Engineer: The site centres on a tyrosine in one of the target's helices. What are we working with?

Analyst: A phosphoserine phosphatase from Actinomycetota, possibly just one domain, and a nanobody binder. Every structure and outcome here is a model's prediction, plausible but untested.

Engineer: I'll number both chains sequentially, without antibody numbering.
Target: MLVEGADLDKLQASVMDVAAQEEIDVAIQPHDLSRRSSRLVVLDVDSTLIRNEVIDLLGAEAGHRDAVAYLTERAMLGEIDYVDALKERVALLKGAKEDIIERAISKMILTAGGRTFIRTLKRLGYKVAIISGGFAPFTDHLARELDLDHAYSNTLQVVDGVLTGEVEGEIIDADRKATLLEDIALREGIPLEQTVAIGDGANDLPMLKKAGLGIAFNAKPALREAADTALNVPYLDAILFMLGVSREEVEAADALDTNFQ
Starting binder: QVQLQESGGGLVQAGGSLRLSCAVSGSFRSILVMDWYRQAPGKQRELVASLLSSGNAIYADSVKGRFTITRDNAKNTVYLQMNSLKPEDTAVYYCHAFLRGSDSDDRAESYWGQGTQVTVSS

Predicted structure:
Amino acid sequence: MLVEGADLDKLQASVMDVAAQEEIDVAIQPHDLSRRSSRLVVLDVDSTLIRNEVIDLLGAEAGHRDAVAYLTERAMLGEIDYVDALKERVALLKGAKEDIIERAISKMILTAGGRTFIRTLKRLGYKVAIISGGFAPFTDHLARELDLDHAYSNTLQVVDGVLTGEVEGEIIDADRKATLLEDIALREGIPLEQTVAIGDGANDLPMLKKAGLGIAFNAKPALREAADTALNVPYLDAILFMLGVSREEVEAADALDTNFQ
Amino acid sequence: QVQLQESGGGLVQAGGSLRLSCAVSGSFRSILVMDWYRQAPGKQRELVASLLSSGNAIYADSVKGRFTITRDNAKNTVYLQMNSLKPEDTAVYYCHAFLRGSDSDDRAESYWGQGTQVTVSS
């Protein structure tokens, strides 16, 4: 949704054009979900909340841009196992000074409408969480910037200010994302039927299936076919329309954002 | 100009072994990734094995434990040792390198060999 003055009729028309072209199910809100009201939204980070892949940003700062991006592409196409590809991309960072992390964070670009999307949800009393196959410094930054309720990600190992090329602990794979969504819902006292999950990649599918409503956002064809619904537009806040959020509610959130700038 | 030359393909009975070689020649600055792909008739080209600049190797599930990718840095040559071959391994095998050529300042590009036929008879 183009919140700051976008005509809802124009947005609906644009969404319907995309739906017709992509064979996607465009639902404002499923009847059952509407009756129970969504209360938790969980987003993937890379290529969903932000326009970037965090590992690619790190790779660029470490002087390994091409190799990391190549492996990222192979993993997204399913040619390489996700966990193996993650480990190998992180291994390429071995020896880099940790200051590449802050430089990479400075290069993150929020998806258009992302700030409006989060602010509107929080004003309406939603809990908002991110679960990322990326890394804690990035998700911590986003959580502070957007006042998120929960953030989960992998941990890059740093020793004496240098990246070791290792990931600490258990890696967040597709099944782990689904488990984490369920854990967040339990801790918040929110039934799964009242959860929404949003992602773009194959590693999000179990999470999208676990949620009461799974939305594929600018996703690969396989995920679009398997998700409850899909949206292929450049604006993340278009999802508010699918959740039944009125134009007036979105405009009120924008007015508050402007006053706090 | 960069060239990739495969060798070592051929006909082998099921359960047998072959070793493919791919030599990279020409003018280049750095090799980032060296791979083997294969394409069976009527199928899409698929990744078989990757040898990364880290020294680690990644394998397709269908070949894990049977195939081994290695590299001789002095010769700029990558090898694919294929053991316990199955009829399903029959395909044209392509060497691929992701590398920076001498005339490419900041960008790596893909280079492909011509392919070598591997046929596994039952």

The first design has S54T and R100K. Ser54 hydrogen-bonds to target Glu88, and Arg100 forms a salt bridge with target Asp66. Is binding gained or reduced?

Analyst: Gained, by prediction, so this becomes the working design. Thr54 keeps the bond and reaches target Leu92, perhaps offsetting the lost salt bridge and a lost bond from binder His96 to target Tyr70.

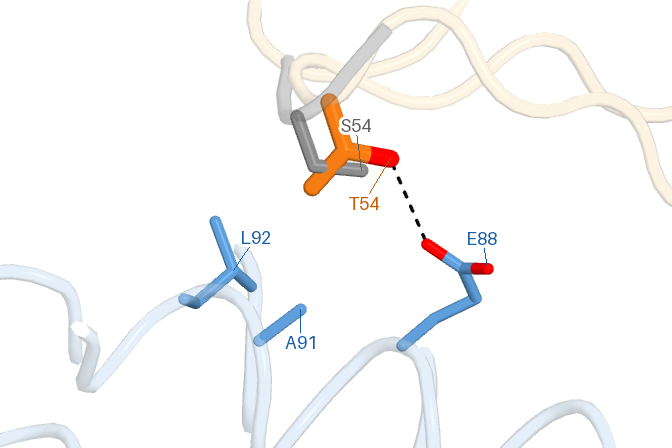
S54T beside target Glu88, Ala91 and Leu92, with the old side chain gray, the new orange and the target blue. Here and below, any dashes link polar atoms that lie close in one sampled model; the text counts only contacts that most of the models share.

Engineer: Next, L52G and T54F. Leu52 rests against target Leu71 and Glu88, and Thr54 meets Glu88 and Leu92. Which way does affinity move?

Analyst: Sharply downward in the model, with no reliable pose. Glycine may leave a cavity, or phenylalanine may crowd the helix.

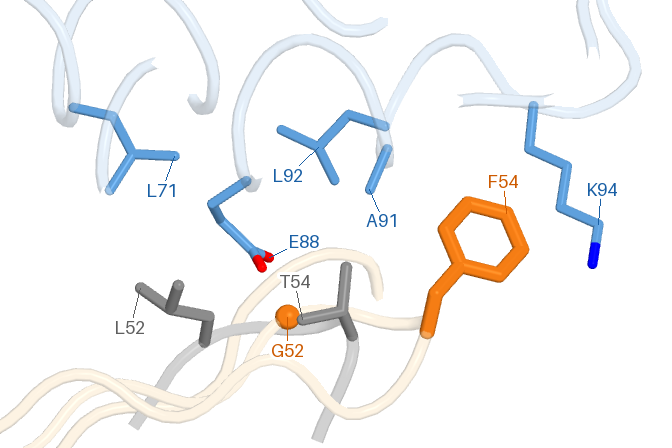
T54F and L52G near target Leu71, Glu88 and Leu92.

Engineer: Are D106G and R107K worth it? Asp106 grazes target Asp66, while Arg107 salt-bridges it and lies against target Arg65.

Analyst: Probably not; binding is predicted to fall. Both new residues only brush Asp66. Losing that bridge likely outweighs gains elsewhere, including one between binder Asp35 and target Arg74.

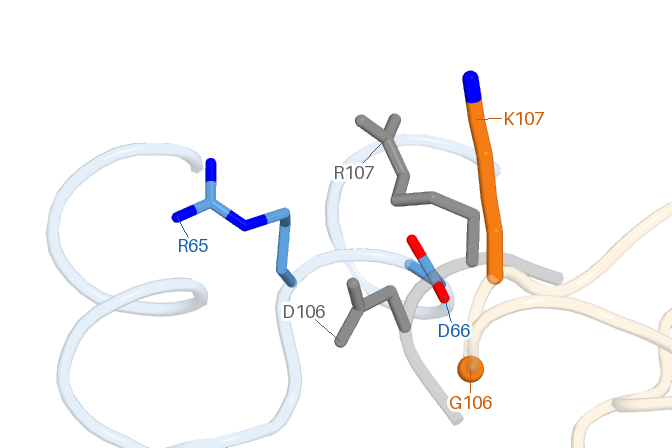
R107K and D106G beside target Arg65 and Asp66.

Engineer: With L32K and D35N, is binding gained or reduced? Leu32 skims target Asp66 and Ala67, and Asp35 hydrogen-bonds to target Tyr70.

Analyst: Predicted binding is greatly reduced, and the pose is uncertain. Neutral asparagine may be a poorer partner for the tyrosine hydroxyl, though lysine could also be responsible.

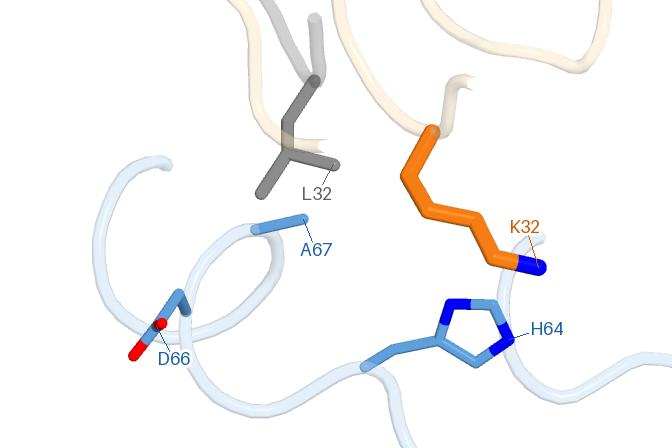
L32K near target His64, Asp66 and Ala67.

Engineer: Where do L52V, S53R and R107Y take affinity? Leu52 contacts target Leu71 and Glu88, Ser53 grazes Leu92, and Arg107 bridges to Asp66.

Analyst: Far downward, the model says, and it finds no dependable pose. Shortening the leucine and removing the salt bridge are both plausible causes.

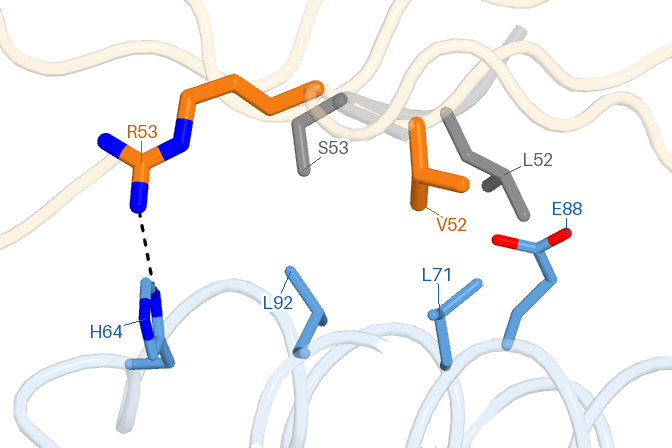
L52V and S53R near target Leu71, Glu88 and Leu92.

Engineer: What about V33I, I58L and F98L? Val33 touches target Tyr70, Ile58 touches Ile80, and Phe98 touches Asp66 and Tyr70. Worth it?

Analyst: Probably, yes. A gain is predicted, and all three join the working design. Ile33 adds target Ala67 and Leu71, Leu58 adds Asp84 and Glu88, and Leu98 keeps Tyr70. Binder His96 regains its bond to that ring's hydroxyl. These aliphatic shapes seem to fit better together.

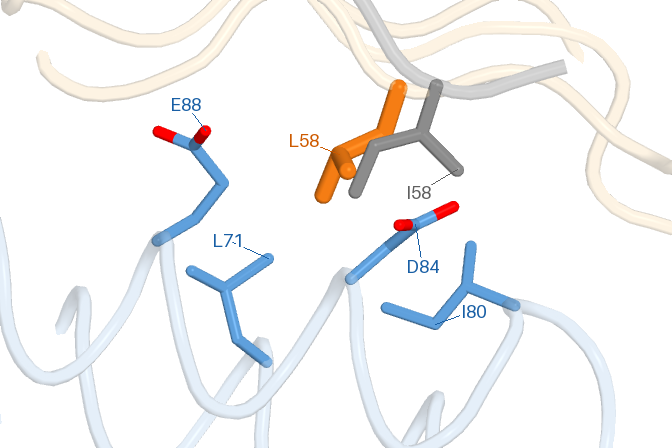
I58L among target Ile80, Asp84 and Glu88.

Engineer: Do N56P and D106T gain or reduce binding? Asn56 hydrogen-bonds to target Glu88, and Asp106 hardly reaches Asp66.

Analyst: They reduce it heavily, by prediction. Neither new residue holds a contact, and binder Gln44 and Arg45 now meet the target's loop around Glu79. Proline's rigid backbone may distort CDR2.

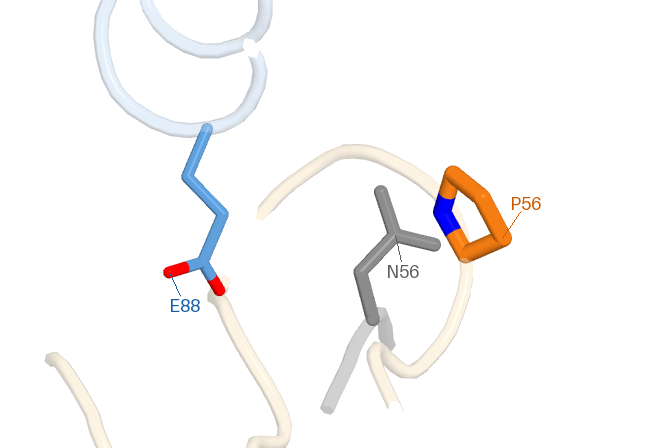
N56P near target Glu88.

Engineer: Now I33F and L58M. Ile33 sits against target Ala67, Tyr70 and Leu71, and Leu58 against Ile80, Asp84 and Glu88. Which direction?

Analyst: Steeply downward in the prediction. Phe33 keeps the same neighbours, but Met58 loses Glu88, and binder Tyr37 loses its hydrogen bond to target Tyr70. The bulkier ring may disturb the fit.

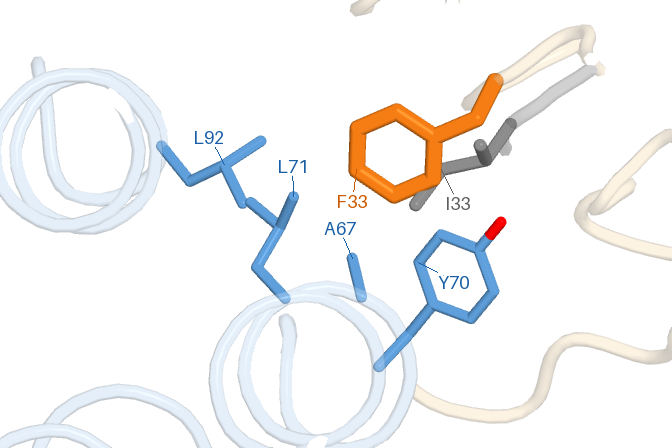
I33F against target Ala67, Tyr70 and Leu71.

Engineer: Are D35M and L58F worthwhile? Asp35 bonds to target Tyr70, and Leu58 covers Ile80, Asp84 and Glu88.

Analyst: Probably not; weaker binding is expected. Met35 touches Tyr70 without bonding, and the pose shifts, putting Phe58 on target Lys87, Glu88 and Ala91. Binder Tyr37 and Asn56 lose their hydrogen bonds too, suggesting that packing cannot replace this polar network.

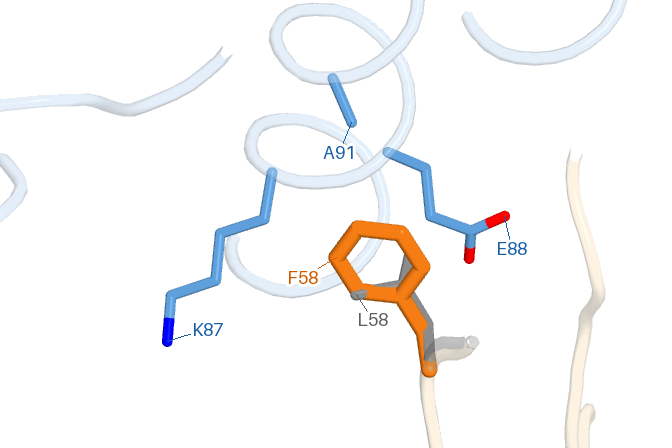
L58F by target Lys87, Glu88 and Ala91, with the old binder laid onto the new pose.

Engineer: Leu32 only brushes target Asp66, and Ser53 only brushes Leu92. Is binding gained or reduced with L32P and S53K?

Analyst: Much reduced in the model, with no trustworthy pose. Such faint contacts don't explain it; proline might bend CDR1, or lysine might lack room.

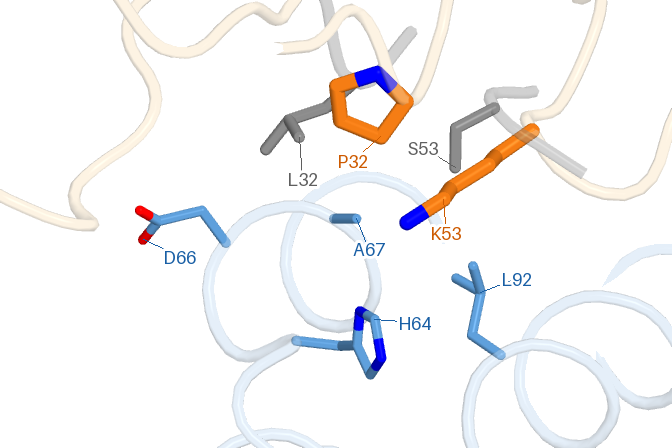
L32P and S53K near target Asp66, Ala67 and Leu92.

Engineer: Take I33L, H96F and L98G. All three old residues press on target Tyr70, and His96 also hydrogen-bonds to it. Where does affinity go?

Analyst: Predicted affinity drops a long way, and no pose is convincing. Together they probably dismantle the pocket around the tyrosine.

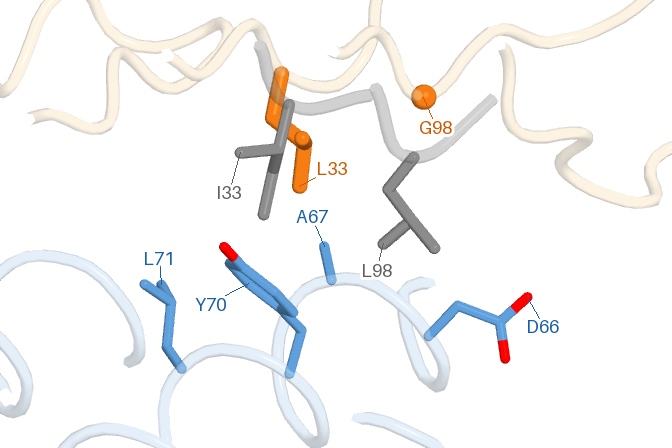
I33L and L98G around target Ala67, Tyr70 and Leu71.

Engineer: Is there value in D35G and T54S? Asp35 bonds to target Tyr70, while Thr54 now just skims Glu88 and Leu92.

Analyst: Probably not; the model expects binding to fall. Gly35 has no lasting contact, Ser54 only grazes Glu88, and binder His96 loses its bond to Tyr70. The aspartate may organise that polar cluster.

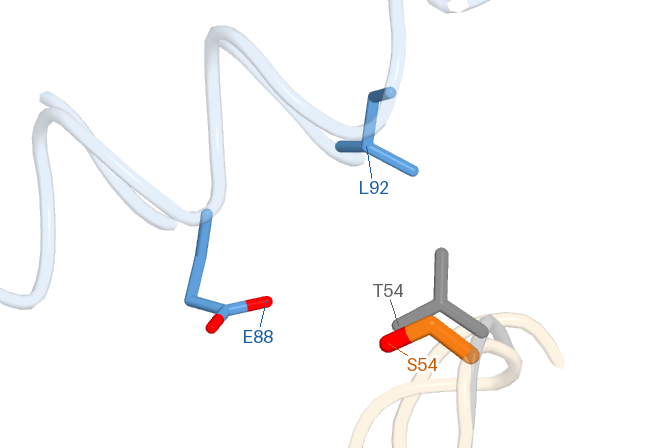
T54S near target Glu88 and Leu92.

Engineer: Do A108G and S110D gain or reduce binding? Ala108 touches target Asp66 and bonds to it through the backbone; Ser110 has no stable partner.

Analyst: Neither; predicted binding is about the same, so the working design stands. Gly108 keeps the bond, which needs no side chain, and Asp110 scarcely reaches target Tyr70.

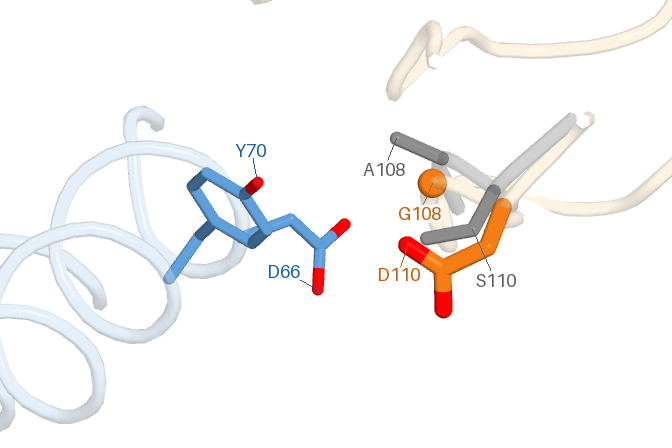
A108G and S110D near target Asp66 and Tyr70.

Engineer: And L32E with N56G? Leu32 grazes target Asp66, and Asn56 hydrogen-bonds to Glu88. Which way does affinity move?

Analyst: Upward, by prediction, so both edits are kept. Glu32 hydrogen-bonds to target His64 and rests on Ala67. Gly56 gives up its bond, but binder Leu52 and Thr54 now lie against target Leu92 and Ala91, respectively. The new bond or a more pliable CDR2 could explain the gain.

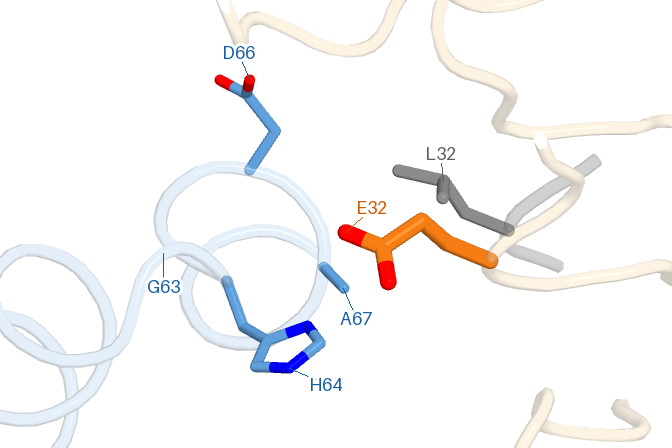
L32E beside target His64, Asp66 and Ala67.

Engineer: Which design is best overall?

Analyst: That last one, carrying L32E, V33I, S54T, N56G, I58L, F98L and R100K. It has a confident modelled interface and is predicted to bind far better than the start.
Final binder: QVQLQESGGGLVQAGGSLRLSCAVSGSFRSIEIMDWYRQAPGKQRELVASLLSTGGALYADSVKGRFTITRDNAKNTVYLQMNSLKPEDTAVYYCHALLKGSDSDDRAESYWGQGTQVTVSS

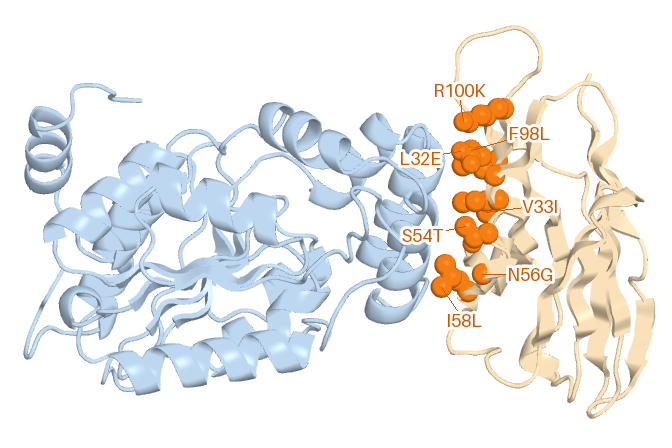
The final complex, with the target pale blue, the binder pale orange and changed side chains as orange spheres.

Engineer: So what does this target want?

Analyst: The predictions favor enclosing target Tyr70 with aliphatic Ile33 and Leu98, alongside His96, while binder Asp35 and Tyr37 hydrogen-bond to it. Medium-sized side chains at binder Leu52, Thr54 and Leu58 cover the patch formed by target Leu71, Ile80 and the helix from Asp84 to Leu92. At the edges, target Asp66 takes Arg107 and the backbone of Ala108, target His64 takes Glu32, and target Asp84 pairs with binder Lys64.

Since the edits come in groups, individual blame is uncertain. Still, the predictions favor keeping binder Asp35, Leu52 and Arg107, and avoiding aromatics at 33, 54 and 58, proline at 32 and 56, and long positive side chains at 32 and 53.